Researcher: The target is a bacterial DUF402 domain-containing protein, with this sequence: MRKPETMVIHYFRPPDRRLDIEADLLYQDDEVIVTSHILCGASKPLVIEGETVIDNGYRAVFAEYRKHWHDVAKIFRPEGTEQGFTGYYADINTPSEERDDGYWTKDLFLDLWISPDRSKIVVLDEDEFAEAIGNGWITEDEARSAKAELDRLIKRFHQGSFPPALLERFS

The starting binder is an antibody Fv: VH: QVQLVQSGAEVKKPGASVKVSCKASGYTSTSANIHWVRQAPGQGLEWMGEIDPAFGLTNYNEKFNTRVTMTRDTSTSTVYMELSSLRSEDTAVYYCVLSYYTGTGSLKVYWGQGTTVTVSS VL: DIQLTQSPSFLSASVGDRVTITCSASTSLEDIEWYQQKPGKAPKLLIYTTSKLQSGVPSRFSGSGSGTEFTLTISSLQPEDFATYYCHQSDDFQHTFGQGTKLEIK

The two are predicted to dock like this:
């Protein structure tokens, strides 16, 4: 019998945006949690070089880390389209913290997109990050951690070790 | 093209402060960092810290405790490193170093010409 | 702090020799960089991401390693290769250099 293999991810984006995501649990261990859900709540699609790569209704397979300052996802078009996989998306956030009511994370305003063939990396939302710092929505320590994580992920991408091989086990 | 130009040599007495400038221009990456690295005569390289010129975020080597301050002026594309409470062992060449990855995956690293700081009574 | 220890600290060699310099880290690293420094000059990046050769660096230079052990190899020394070599890591927010390896003419 298949039991509720779901969990709730509580996503906070300062100053006041909160999103509670009920996600299918695909895998977990002491380092990482892998989930799947249908994206919602975006005010506009992410468009890279004229192609929509993320929009409401797309499916995301996220790796959420207990000790790293990011998550990373494979993004798929809605079921029934011929080209499913559109690339990778990474959020810079606080490490996912387990509580009685699910996992909690805080968005730190930096994001990455990586092309499906892993040939391109695009840094997103740097103006939002600067705004968050200027308005005090994130602390100086949080901002420093976020920038350090961004730098680490860019370095790992060029090494060929990011996105992680773990994600390739899921579709 | 990328250029890093540092301020000129300084002679200081113990207990004083020194502020070295580095004008870094010709790059566009917001993931860029500017590091400060020093080298005492006959010694190896020592990393002092870094500043993110786009956001002003700093990360200091713990060894320098509260003696180092790094700042930036976006209007002049210049970063500064100030070292206070100078000691004779702070006599060194101080380098600013710009690093970033290109879109094609190459690491770019550019060194300033170096600024000699001499601390003597 | 992550300590980087280079071996040897000094190396005397002849033109044409094959030279290997090692860099040992106190903890596992994703990768390292190698720098060359000649007297009176700023360091020059030779190798990044452990094994990738910087543009303009001769193919006699190579890097390898993983985990805690990394090497720089010069396959056939040239007169211009006599210099001090440093490894560097930026995996941790506290960046560190190795203590340096001075390569001298025998």
């Amino acid at each position: 019998m298949r039991k509720p293999e779901t969990m709730v991810i509580h996503y906070f984006r300062p100053p006041d945006r909160r999103l509670d995501i009920e996600a299918d649990l695909l895998y977990q261990d002491d380092e990482v949690i892998v989930t799947s859900h249908i994206l919602c709540g975006a005010s506009k699609p992410l468009v890279i070089e004229g192609e929509t790569v993320i929009d409401n209704g797309y499916r995301a397979v996220f790796a959420e880390y207990r000790k790293h300052w990011h998550d990373v996802a494979k993004i798929f078009r809605p079921e029934g389209t011929e080209q499913g996989f559109t690339g990778y998306y990474a959020d810079i956030n606080t490490p996912s913290e387990e509580r009685d009511d699910g996992y909690w994370t805080k968005d730190l305003f930096l994001d990455l997109w990586i092309s499906p063939d892993r040939s391109k990396i695009v840094v997103l939302d740097e103006d939002e990050f600067a705004e968050a710092i200027g308005n005090g929505w994130i602390t100086e320590d949080e901002a420093r951690s976020a920038k350090a994580e961004l730098d680490r992920l860019i370095k790992r991408f060029h090494q060929g070790s990011f996105p992680p091989a773990l994600l390739e086990r899921f579709s | 093209q990328v250029q890093l130009v540092q301020s000129g040599a300084e002679v200081k007495k113990p207990g004083a402060s020194v502020k070295v400038s580095c004008k870094a221009s010709g790059y566009t990456s917001t993931s860029a960092n500017i590091h400060w690295v020093r080298q005492a005569p006959g010694q190896g390289l020592e990393w002092m810290g870094e500043i993110d010129p786009a956001f002003g975020l700093t990360n200091y080597n713990e060894k320098f405790n509260t003696r180092v301050t790094m700042t930036r002026d976006t209007s002049t594309s210049t970063v500064y490193m100030e070292l206070s409470s100078l000691r004779s062992e702070d006599t060194a060449v101080y380098y600013c170093v710009l690093s970033y990855y290109t879109g094609t995956g190459s690491l770019k690293v550019y060194w300033g010409q170096g600024t000699t700081v001499t601390v003597s009574s | 702090d992550i300590q980087l220890t280079q071996s040897p600290s000094f190396l005397s060699a002849s033109v044409g020799d094959r030279v290997t310099i090692t860099c040992s880290a106190s903890t596992s690293l994703e990768d390292i960089e190698w720098y060359q420094q000649k007297p009176g000059k700023a360091p020059k990046l030779l190798i990044y991401t452990t094994s990738k050769l910087q543009s303009g660096v001769p193919s006699r230079f190579s890097g390898s390693g993983s985990g805690t052990e990394f090497t720089l190899t010069i396959s056939s020394l040239q007169p211009e290769d006599f210099a001090t070599y440093y490894c560097h890591q930026s995996d941790d927010f506290q960046h560190t250099f190795g203590q340096g390896t001075k390569l001298e003419i025998k």

Where is the site?

Modeller: It is a mostly helical surface, with a hydrophobic patch around F129, I133 and A143 and charged residues including E126, R144, K147 and K155. Every structure here is a computed model of target and binder, and every outcome is a prediction rather than a measurement. Binder residues are marked heavy or light and numbered sequentially along each chain; unmarked residues are the target's.

Researcher: What does heavy F55->L do in CDR-H2?

Modeller: The phenylalanine rests against E126, F129 and A130. With the swap, predicted affinity holds level, so the start remains the working design. Leucine keeps only F129, while heavy N33 loses its hydrogen bond to K147 and light T49 its contact with Q159. The contacts don't explain why these losses cost so little.

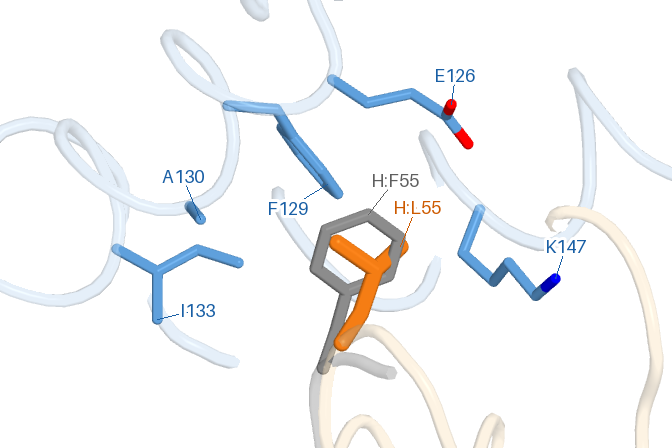
Heavy F55->L near E126, F129 and A130, with the old side chain gray, the new one orange and target residues blue. Dashes in these pictures mark polar contacts in a single prediction; the description keeps to bonds found in a majority of the models.

Researcher: How about heavy Y101->P in CDR-H3 with light D31->L in CDR-L1?

Modeller: The tyrosine lies against K155 and H158. The aspartate contacts K155 through a salt bridge and Q159 through a hydrogen bond. Computed binding is about the same, and neither swap is kept. Proline touches I154 instead, leucine meets K155 and Q159 without polar bonds, and heavy D52 loses its packing with K147. New nonpolar contact may offset the losses.

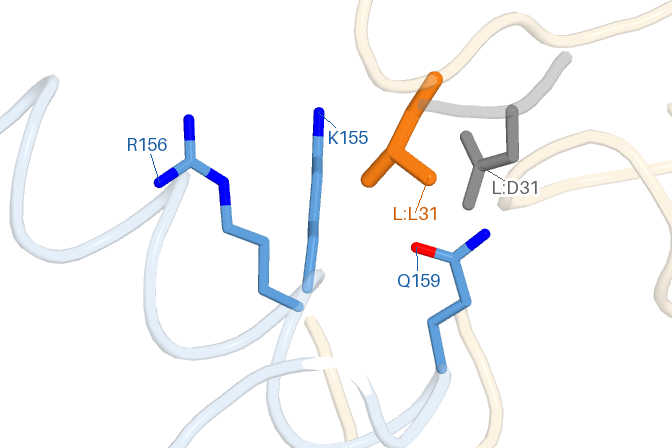
Light D31->L beside K155, R156 and Q159.

Researcher: And heavy Y101->H alone, changing the ring next to K155 and H158?

Modeller: Predicted affinity hardly moves, so tyrosine stays. Histidine retains only H158, which suggests that this position's contact with K155 is dispensable.

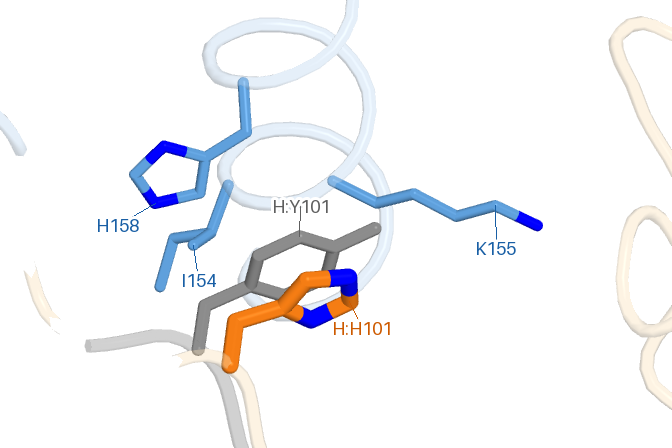
Heavy Y101->H with I154, K155 and H158.

Researcher: What about a candidate pairing heavy D52->Y with light E30->Y?

Modeller: The aspartate, in CDR-H2, lies against K147 in a salt bridge, while the glutamate, in CDR-L1, only grazes R156, Q159 and S161. Computed binding goes down sharply, and the pair is dropped. The model cannot place this binder reliably, so there are no new contacts to read. Either bulky ring might crowd the interface.

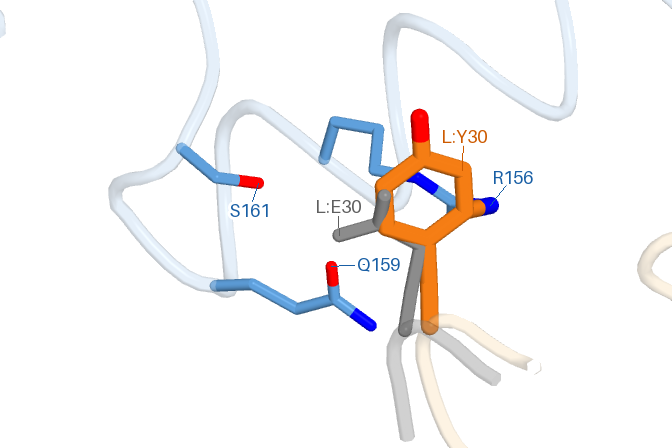
Light E30->Y near R156, Q159 and S161.

Researcher: Heavy L57 in CDR-H2 touches F129, A143 and K147. What happens with heavy L57->Y?

Modeller: Predicted affinity falls steeply, and the working design stands. No trustworthy arrangement of the complex emerges. The hydrophobic patch probably lacks room for a long, rigid ring with a polar tip.

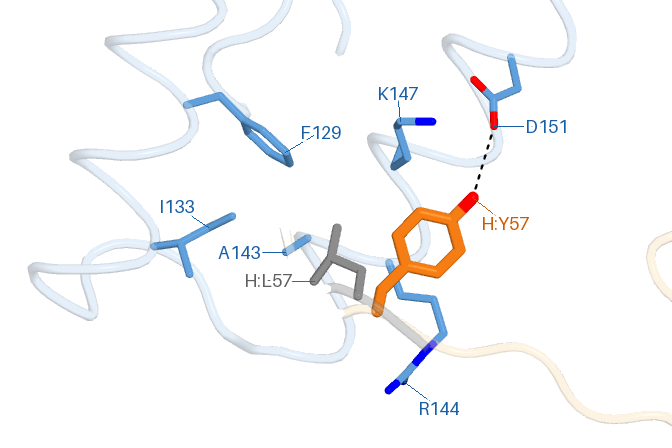
Heavy L57->Y among F129, I133, A143 and K147.

Researcher: Suppose heavy D52->Y comes with heavy L57->I.

Modeller: Both old residues touch K147, and the leucine also meets F129 and A143. Computed binding goes far down, so this candidate is discarded. Its placement is uncertain. Tyrosine at heavy 52 now appears in two large losses, making its bulk a suspect, though neither candidate isolates it.

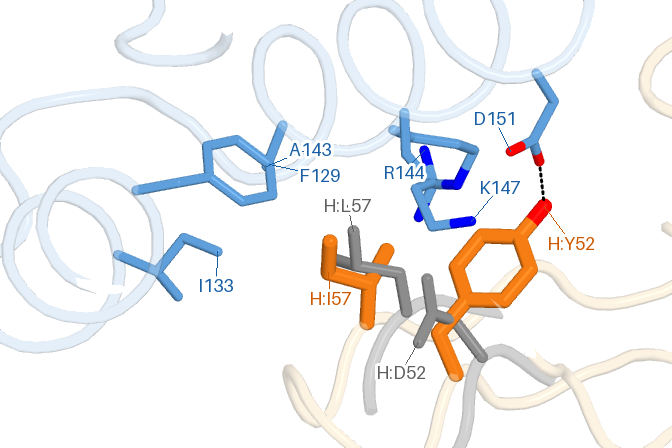
Heavy L57->I and heavy D52->Y near F129, A143, K147 and D151.

Researcher: And heavy L57->W with heavy T58->E?

Modeller: The leucine sits on the hydrophobic patch, and the threonine has a backbone hydrogen bond to R144. There is a large fall in predicted affinity, and neither swap carries forward. The modelled complex is too uncertain to show contacts. Tryptophan may be oversized, as tyrosine seems to be, but the glutamate could contribute.

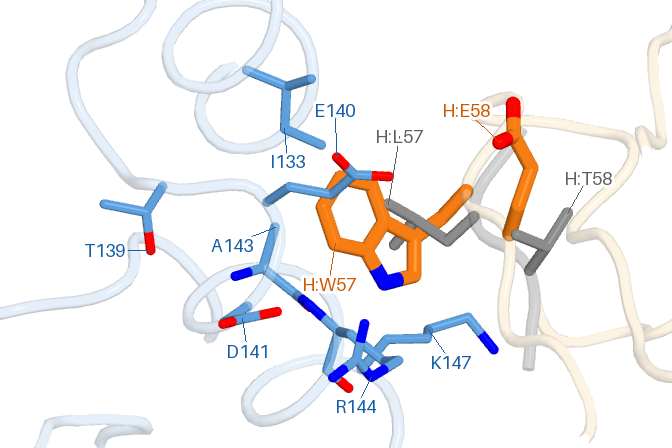
Heavy L57->W and heavy T58->E near I133, E140, A143 and R144.

Researcher: What does heavy L57->I do by itself, where leucine meets F129, A143 and K147?

Modeller: Predicted affinity rises, and this becomes the working design. Isoleucine keeps those partners and adds I133 and R144, although heavy N33 loses its hydrogen bond to K147. It is leucine's size but branches nearer the backbone, a shape that appears to fit the patch better. That also points to heavy D52->Y as the likely problem in their earlier pairing.

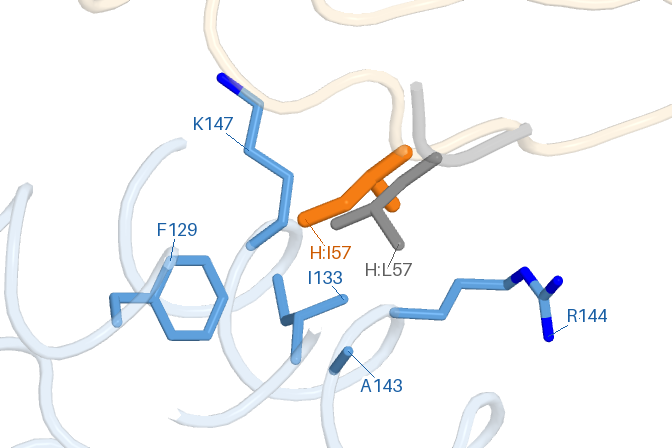
Heavy L57->I with F129, I133, A143, R144 and K147.

Researcher: How does light D31->Y fare?

Modeller: The aspartate has its salt bridge to K155 and hydrogen bond to Q159. Computed binding goes up, and the swap is kept. Tyrosine lies against both residues, light E30 settles into a salt bridge with R156, and light T49 reaches K155. Light D91 loses its salt bridge to K155, and heavy I57 its contact with K147. A broad ring covering the long lysine and glutamine side chains, helped by the neighbouring gains, may outweigh those losses.

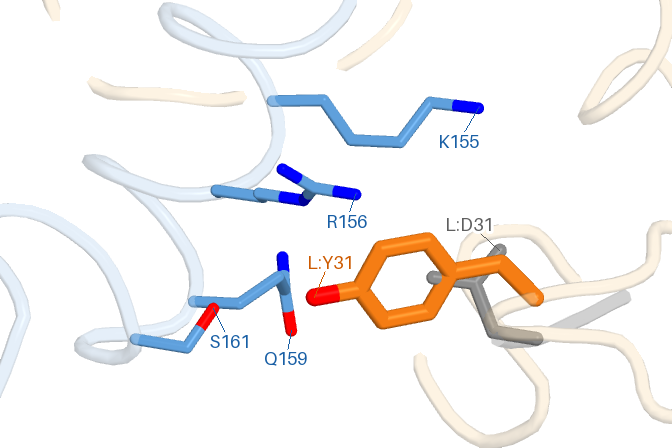
Light D31->Y beside K155, R156, Q159 and S161.

Researcher: What about heavy S31->T in CDR-H1 with light F93->L in CDR-L3?

Modeller: The serine makes a backbone hydrogen bond to K147, and the phenylalanine leans on R144 and A148. Predicted affinity rises, so both swaps join the working design. Threonine keeps the bond and touches I154, as heavy Y101 now does too. Leucine retains only R144. Threonine's extra methyl plausibly suits the nonpolar I154, but the credit cannot be assigned to either swap.

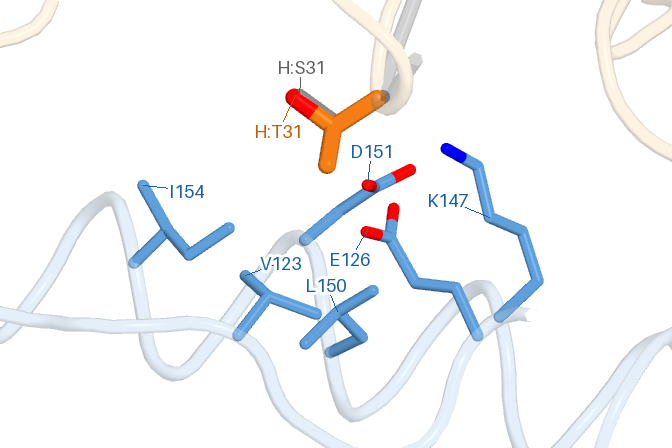
Heavy S31->T near E126, K147, L150 and I154.

Researcher: Heavy A54 in CDR-H2 has no consistent contact with the target. What comes of heavy A54->R?

Modeller: Computed binding is essentially unchanged, and alanine stays. Arginine forms salt bridges with E126 and D127, while hydrogen bonds appear from heavy N33 to K147 and light K52 to Q159. The cost of stripping water from charges and ordering a flexible side chain may cancel these gains.

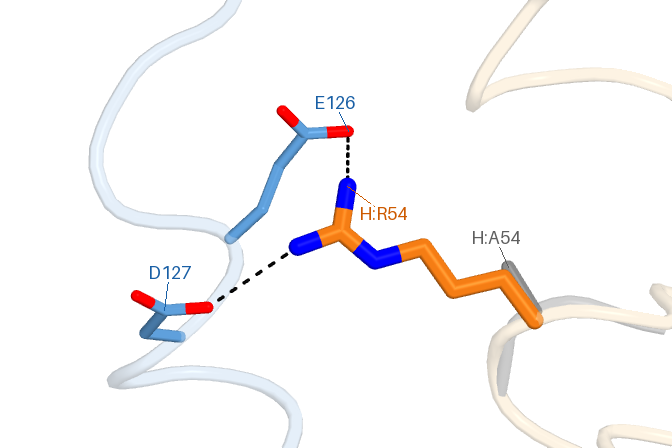
Heavy A54->R with E126 and D127.

Researcher: And heavy T31->D together with heavy I57->L?

Modeller: The threonine contacts K147 and I154; the isoleucine meets F129, I133, A143 and R144. Predicted affinity falls, and the candidate is set aside. Aspartate loses threonine's contacts and sits near the similarly charged E126, while leucine trades R144 for K147. Heavy D52 also loses packing with K147, and heavy Y101 with I154. Charge repulsion and the return to leucine probably both contribute.

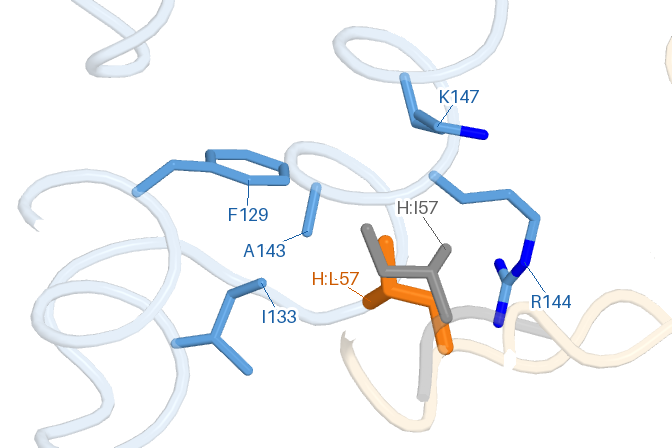
Heavy I57->L among F129, I133, A143, R144 and K147.

Researcher: What does heavy A32->Q do in CDR-H1?

Modeller: The alanine only brushes K147. Computed binding stays level, leaving the working design as it is. Glutamine gains a backbone hydrogen bond to K147 as heavy T31 loses its own, so the bond seems simply to move along the loop.

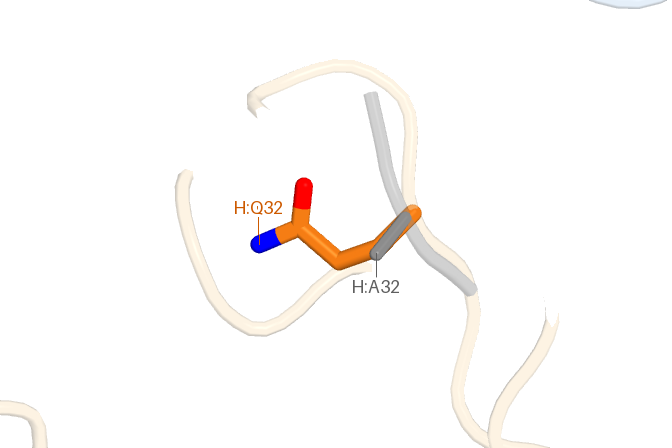
Heavy A32->Q, with no target residue near enough to draw.

Researcher: How about heavy F55->I with light L93->E?

Modeller: The phenylalanine covers E126, F129 and A130, and the leucine touches R144. Computed binding goes down, so neither swap is adopted. Isoleucine reaches only F129. Glutamate forms a salt bridge with R144 and touches A148, light D91 regains its bridge to K155, and heavy I57 loses R144. Since leucine at heavy 55 is tolerated, losing the ring may not be the whole cause; isoleucine's shape or disturbed packing around R144 could matter.

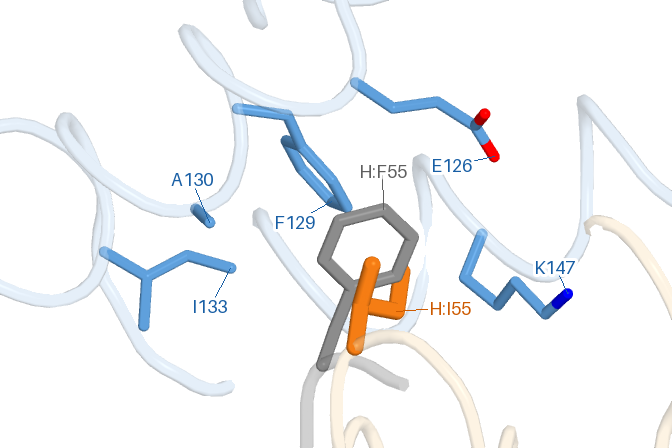
Heavy F55->I near E126, F129 and A130.

Researcher: Heavy D52 lies against K147 in a salt bridge. What happens with heavy D52->S?

Modeller: Predicted affinity rises, and serine enters the working design. It scarcely reaches K147, but heavy N33 regains its hydrogen bond to that lysine and heavy F55 now rests on it. Heavy T31 loses I154. A small side chain may let its neighbours close around K147, which would also fit the losses seen with tyrosine here.

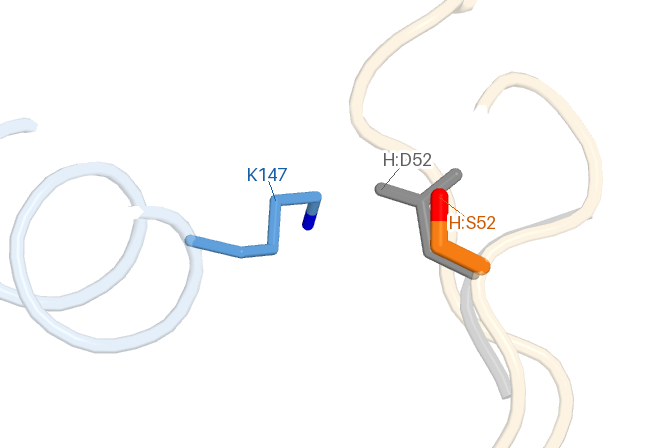
Heavy D52->S beside K147.

Researcher: And heavy N59->E in CDR-H2?

Modeller: The asparagine sits against R144. Computed binding goes down, so it stays asparagine. Glutamate keeps that contact and adds a salt bridge, while light L93 shifts from R144 to A148. The charge pair may not repay the cost of partly burying an acid and disturbing the nearby packing.

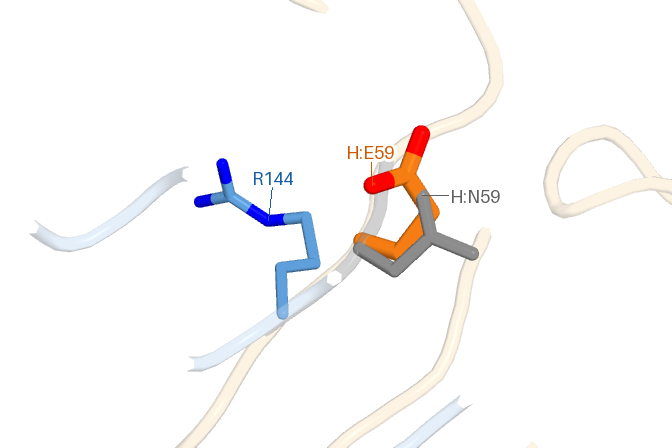
Heavy N59->E beside R144.

Researcher: Which design is best overall?

Modeller: The one carrying heavy S31->T, heavy D52->S, heavy L57->I, light D31->Y and light F93->L. Its predicted affinity is far above the start's, and its interface is modelled with confidence. Its sequence is: VH: QVQLVQSGAEVKKPGASVKVSCKASGYTSTTANIHWVRQAPGQGLEWMGEISPAFGITNYNEKFNTRVTMTRDTSTSTVYMELSSLRSEDTAVYYCVLSYYTGTGSLKVYWGQGTTVTVSS VL: DIQLTQSPSFLSASVGDRVTITCSASTSLEYIEWYQQKPGKAPKLLIYTTSKLQSGVPSRFSGSGSGTEFTLTISSLQPEDFATYYCHQSDDLQHTFGQGTKLEIK

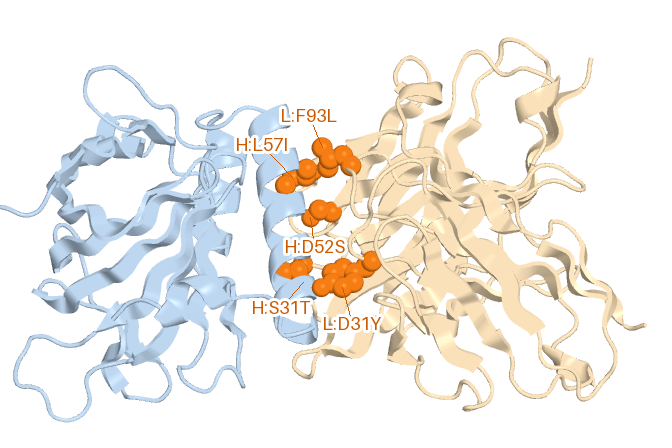
The whole final complex, with the target pale blue, the binder pale orange and side chains that differ from the start as orange spheres.

Researcher: What does this target want from a binder?

Modeller: The predictions favor close fit around the hydrophobic patch and K147. Isoleucine at heavy 57 spans F129, I133 and A143, beside phenylalanine at heavy 55, where leucine is also tolerated. A small serine at heavy 52 appears to leave K147 accessible to heavy T31, heavy N33 and heavy F55. Hydrogen bonds from heavy T30 to E126, heavy N33 to D151 and heavy T58 to R144 complete that side.

Around K155 and Q159, they favor tyrosine at light 31 with polar support: light E30 pairs with R156, light E33 and light S90 with K155, and light T49 and light K52 with Q159. Heavy Y101 covers I154, K155 and H158 but tolerates change.

They disfavor large aromatics at heavy 57 and probably heavy 52, and possibly an acid at heavy 31, near E126. Extra salt bridges are no sure gain: arginine aimed at E126 leaves predicted affinity level, and it falls in both candidates where a new glutamate pairs with R144, which seems to prefer uncharged packing.